Mutations in a minibinder directed at a bacterial macro domain-containing protein

The target is a bacterial macro domain-containing protein.

Target sequence: MLKEVTGDILLSTASAIAHGVAPHDNFKQGLALALREQWPGMYKDFRHYCQTYNPKPGGAWSWKGPNSPVIINLFTQEPPTTDQDRPGKASLPNVNHALQALKKELQEHGVKSLALPRLATGVGGLEWEKVYPLLQQALKDLNIPVYIYALYKKGMAAQEA

Starting binder sequence: HIRLRYVPPDPEFDGDGLVFQLEDAAPPDSLLAQAFAAEREARRRARAVLGPDRELYIQAQLVDDALLVGVDGDFTDAEKERVRAALEQ

All structures and binding changes described here are computational predictions, not experimental observations.

1. The first variant changes binder Leu32 to Ile in the first helix, where the leucine packs against target Glu4 and Ala150. Predicted affinity following this mutation turns out much higher, and the variant becomes the running best. Isoleucine keeps both contacts and adds target Val5, while binder Phe36 now reaches Glu4. Branching nearer the backbone probably fits this patch more closely.

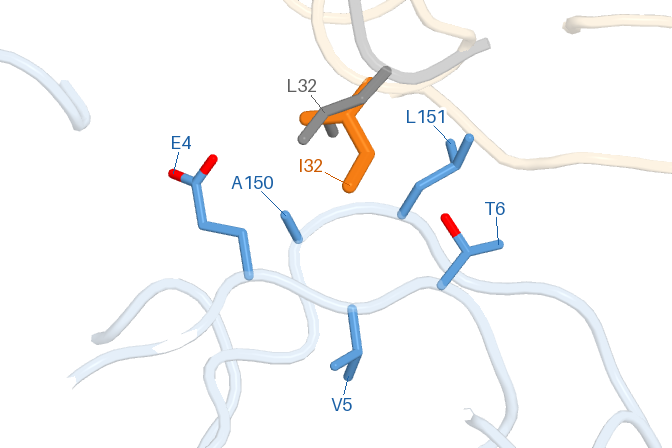
Leu32 to Ile beside target Glu4, Val5 and Ala150, with the old side chain gray, the new one orange and target residues blue. The close-ups each come from a single predicted structure, whose polar contacts are dashed; the text follows the consensus of the predictions, so the two can differ.

2. Binder Phe36 to Ile, Glu55 to Tyr and Leu56 to Lys come together. Helical Phe36 packs against target Glu4, Arg118, Trp128 and Ala150; in a loop, Glu55 pairs with target Lys89 and Leu56 has no stable partner. Modelled binding gets better, and all three are carried forward. Ile36 retains Arg118 and Trp128, Tyr55 only grazes Lys89, and Lys56 packs against target Arg86 and makes a backbone hydrogen bond to Lys89. Binder Asp14 and Asp64 also engage target Tyr152 and Lys153, respectively, although binder Arg47 loses its salt bridge to target Glu127. No single mutation can take the credit.

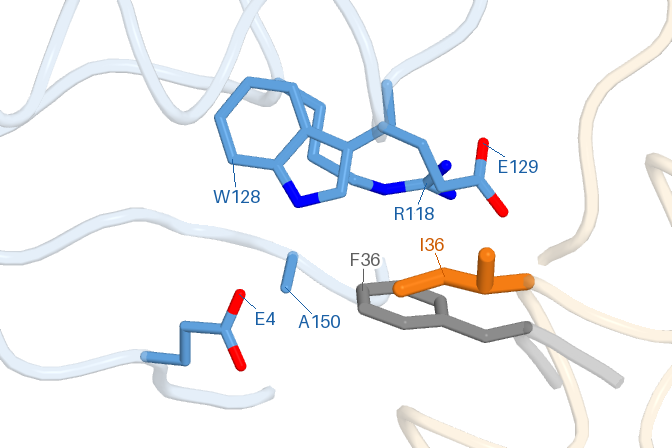
Phe36 to Ile near target Glu4, Arg118, Trp128 and Ala150.

3. Binder Ala33 to Glu alters a first-helix position with no lasting target contact. The predicted outcome is a large loss of affinity. The variant cannot be placed reliably on the target, which the contacts do not explain; a larger, charged side chain may disturb the binder's own packing.

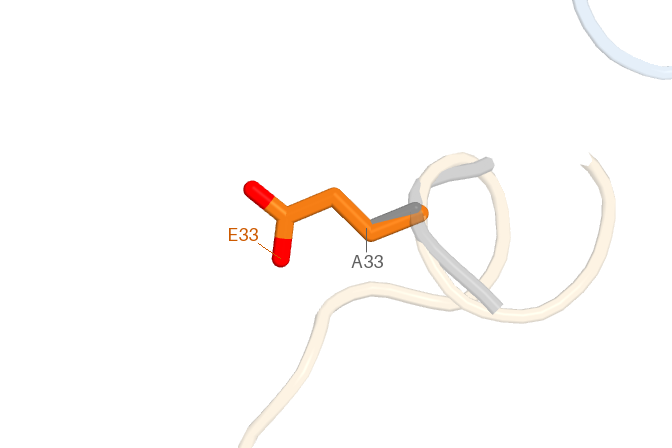
Ala33 to Glu, with no target residue close enough to be drawn.

4. Binder Asp64 to Pro accompanies Asp72 to Phe. Loop residue Asp64 makes a backbone hydrogen bond to target Lys153, and Asp72, on the fourth strand, pairs with target Arg86. Once both are introduced, the modelled interaction weakens sharply. No dependable binding arrangement emerges. Proline restricts the backbone and lacks an amide hydrogen, while phenylalanine cannot form a salt bridge, so either could be responsible.

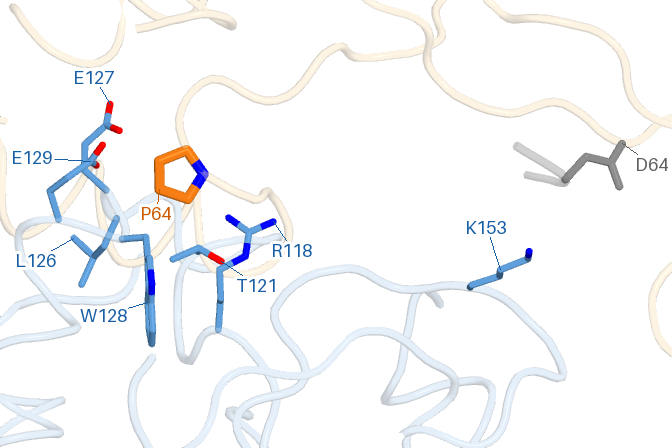
Asp64 to Pro, laid onto the earlier design's pose, near target Arg118, Trp128 and Lys153.

5. Binder Gln61 to Glu affects a third-strand residue lying against target Tyr152. Predicted affinity turns out much lower. Glu61 still touches the tyrosine, but binder Asp14 loses it and binder Leu67 loses target Leu151. The new negative charge may repel Asp14, unsettling the packing around Tyr152.

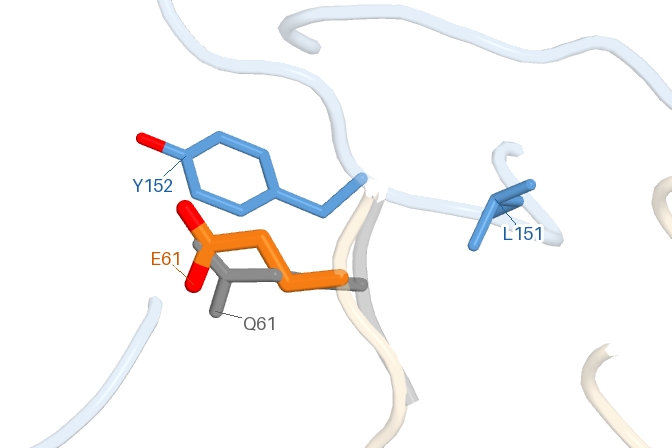
Gln61 to Glu beside target Leu151 and Tyr152.

6. This variant combines binder Ile36 to Arg, Asp65 to Ala and Asp72 to Glu. Ile36 rests on target Arg118 and Trp128, loop residue Asp65 has no steady partner, and Asp72 pairs with target Arg86. Computed binding gets far worse. The binder's position becomes uncertain. Placing an arginine against Arg118 is a plausible cause, though it is not tested alone.

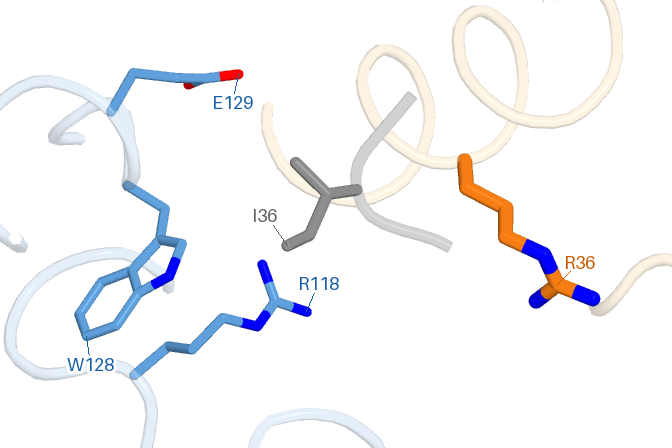
Ile36 to Arg, laid onto the earlier design's pose, near target Arg118, Trp128 and Glu129.

7. Binder Asp14 to Trp and Asp64 to Ala replace loop residues that hydrogen-bond to target Tyr152 and Lys153, respectively. The prediction is a large loss of affinity. No trustworthy complex is obtained. Asp64 bonds through backbone, which alanine could preserve, so suspicion falls more on exchanging the small, polar Asp14 for a bulky ring.

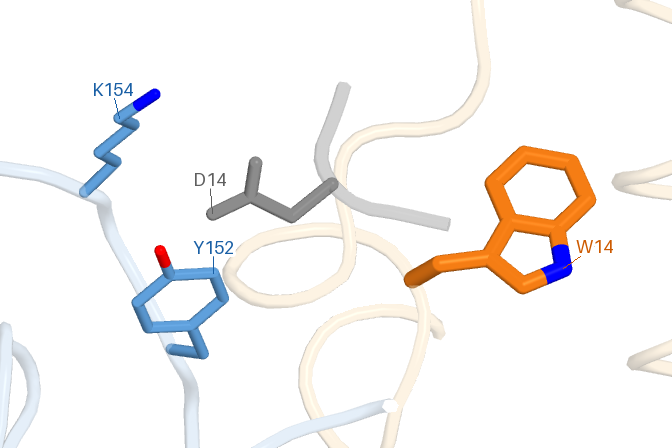
Asp14 to Trp, laid onto the earlier design's pose, near target Tyr152 and Lys154.

8. Binder Lys56 to Leu restores the starting residue, alongside Lys80 to Gln. Lys56 touches target Arg86 and Lys89, whereas Lys80, in the second helix, has no stable target contact. Once these are introduced, the predicted interaction strengthens, giving a new running best. Leu56 merely brushes target Gly122, and Gln80 gains no partner. Elsewhere, binder Arg43 hydrogen-bonds to the backbone of target Thr121, binder Pro52 makes a backbone hydrogen bond to Lys89, and binder Asp14 reaches target Lys154. Removing positive charge near Arg86 and Lys89 may help, although the two mutations are not separated.

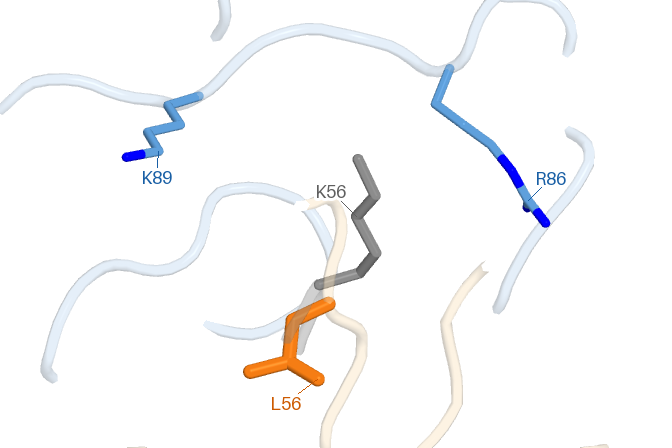
Lys56 to Leu near target Arg86 and Lys89.

9. Binder Tyr55 to Glu, Tyr57 to Phe and Gln59 to Gly span a loop and the third strand. Tyr55 now hydrogen-bonds to target Gln29 and packs against Arg86 and Val123. Tyr57 covers target Gln29, Gly30, Gly122 and Val123, while Gln59 grazes target Tyr152. Predicted affinity turns out far lower. Glu55 touches target Lys89 instead, Phe57 keeps only Val123, Gly59 has no steady contact, and binder Asp14 disengages. Losing the ring at 55 or loosening the strand with glycine could account for this.

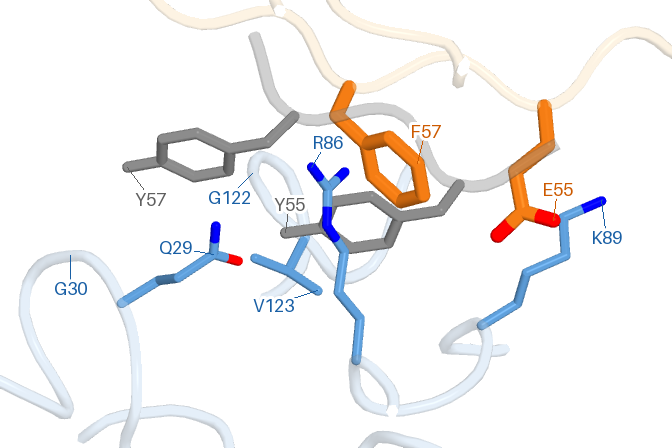
Tyr57 to Phe and Tyr55 to Glu among target Gln29, Arg86, Lys89 and Val123.

10. Binder Tyr57 to Phe returns with Asp53 to Glu and Asp64 to Gly. Tyr57 covers the same patch, loop residue Asp53 pairs with target Lys89, and Asp64 bonds to target Lys153. Modelled binding stays about where it was, and the running best is retained. All three replacements preserve their contacts. The Tyr57 hydroxyl and Asp64 side chain therefore seem dispensable, which points to the other mutations in variant 9.

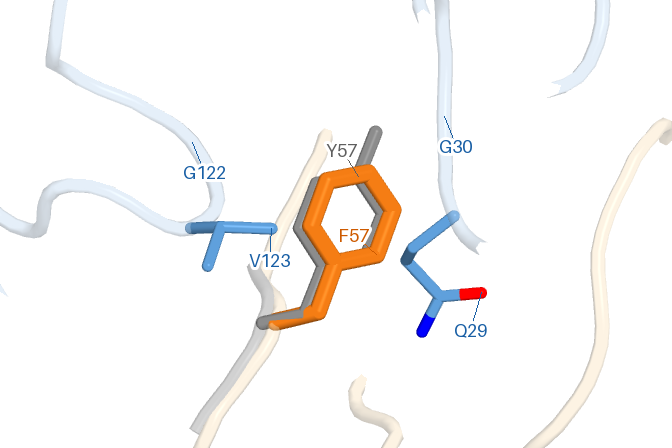
Tyr57 to Phe against target Gln29, Gly30, Gly122 and Val123.

11. Binder Gln61 to Glu is tried on the current running best, where the glutamine still rests on target Tyr152. The predicted outcome is a loss of affinity. Glu61 keeps that contact, but binder Asp14 loses Tyr152 and target Lys154, again suggesting that these binder positions are coupled.

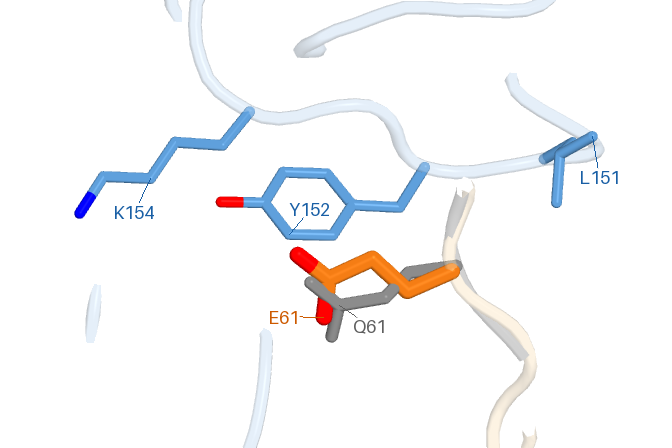
Gln61 to Glu near target Leu151, Tyr152 and Lys154.

12. Binder Ile32 to Leu and Tyr55 to Glu restore starting residues. Ile32 touches target Glu4 and Ala150, and Tyr55 touches target Gln29, Arg86 and Val123. Once both are introduced, the computed interaction weakens greatly. Leu32 trades Glu4 for target Arg118, Glu55 barely reaches Arg86 and Lys89, and the hydrogen bonds from binder Arg43 and Pro52 disappear. New salt bridges elsewhere do not compensate. Given variant 1, the leucine probably contributes.

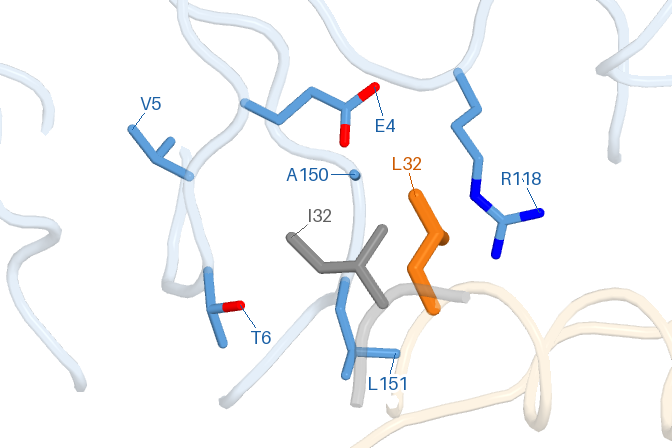
Ile32 to Leu near target Glu4, Val5, Arg118 and Ala150.

13. Binder Tyr55 to Asp is paired with Ala60 to Ser. Tyr55 spans target Gln29, Arg86 and Val123, while third-strand Ala60 skims target Leu151 and Tyr152. Predicted affinity turns out lower. Ser60 behaves much like alanine, but Asp55 touches only target Lys89, and binder Arg43 and Pro52 again lose their hydrogen bonds. An acid apparently cannot replace the ring's packing, even beside basic target residues.

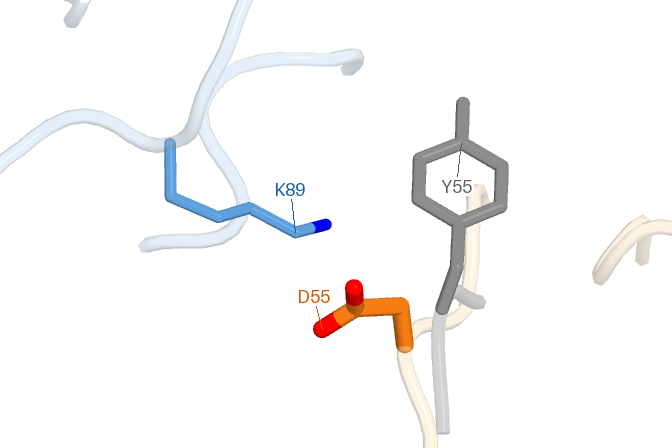
Tyr55 to Asp near target Lys89, with the old binder laid onto the new pose.

14. Binder Gln61 to Tyr changes the residue against target Tyr152 to an aromatic one. Modelled binding gets worse. Tyr61 maintains the contact, yet binder Asp14 loses Tyr152 and target Lys154. Since a neutral ring does this too, charge alone is an insufficient explanation; glutamine's particular size and polarity probably accommodate Asp14.

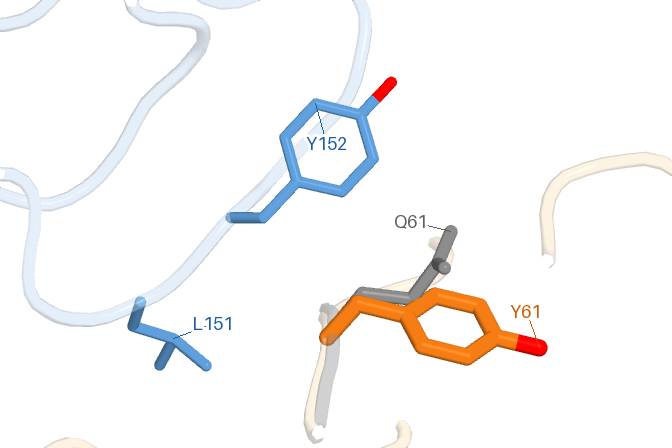
Gln61 to Tyr beside target Leu151 and Tyr152.

15. Binder Ile32 to Val, Glu39 to Met and Asp64 to Asn come together. Ile32 packs against target Glu4 and Ala150, helical Glu39 pairs with target Arg118, and Asp64 bonds to target Lys153. The prediction is a large loss of affinity. The binder finds no reliable placement. Since position 64 appears to tolerate glycine, reduced packing at 32 or the missing charge at 39 seems the likelier cause.

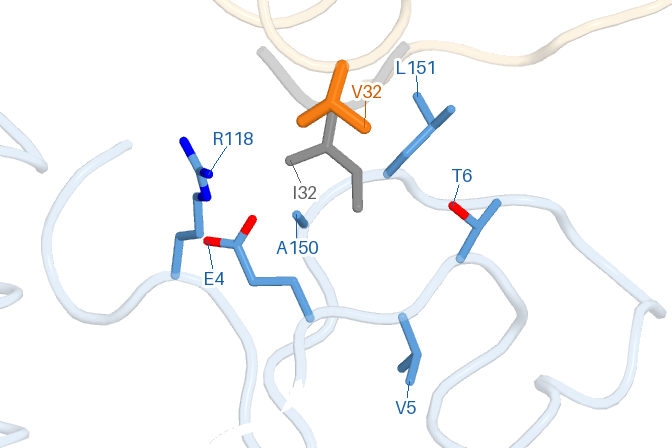
Ile32 to Val near target Glu4, Val5, Arg118 and Ala150.

The best design overall is variant 8, which carries Leu32 to Ile, Phe36 to Ile, Glu55 to Tyr and Lys80 to Gln. It is predicted to bind far better than the starting design, with a confidently modelled interface.

Final binder sequence: HIRLRYVPPDPEFDGDGLVFQLEDAAPPDSLIAQAIAAEREARRRARAVLGPDRYLYIQAQLVDDALLVGVDGDFTDAEQERVRAALEQ

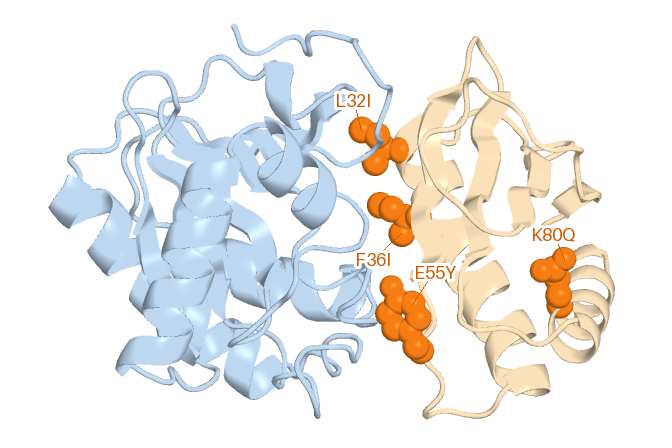
The final complex, with the target pale blue, the binder pale orange and side chains that differ from the start shown as orange spheres.

Along the binder's first helix, the predictions favor isoleucine over leucine at 32, against target Glu4 and Ala150. The best design also has a hydrophobic residue at 36 against target Arg118 and Trp128, an acid at 39 for Arg118, and arginines at 40 and 43 for target Glu129 and Thr121.

Around target Gln29 and Val123, the predictions favor tyrosine at binder position 55 and an aromatic ring at 57. Acids at 53 and 74 complement target Lys89 and Arg86. At target Tyr152, they favor binder Gln61 together with Asp14, beside a backbone hydrogen bond from binder Leu62.

The clearest binder substitutions to avoid are glutamate at 33 and glutamate or tyrosine at 61. Acids at 55, arginine at 36, lysine at 56, tryptophan at 14 and proline at 64 also appear unfavorable, though that evidence comes only from combined mutations.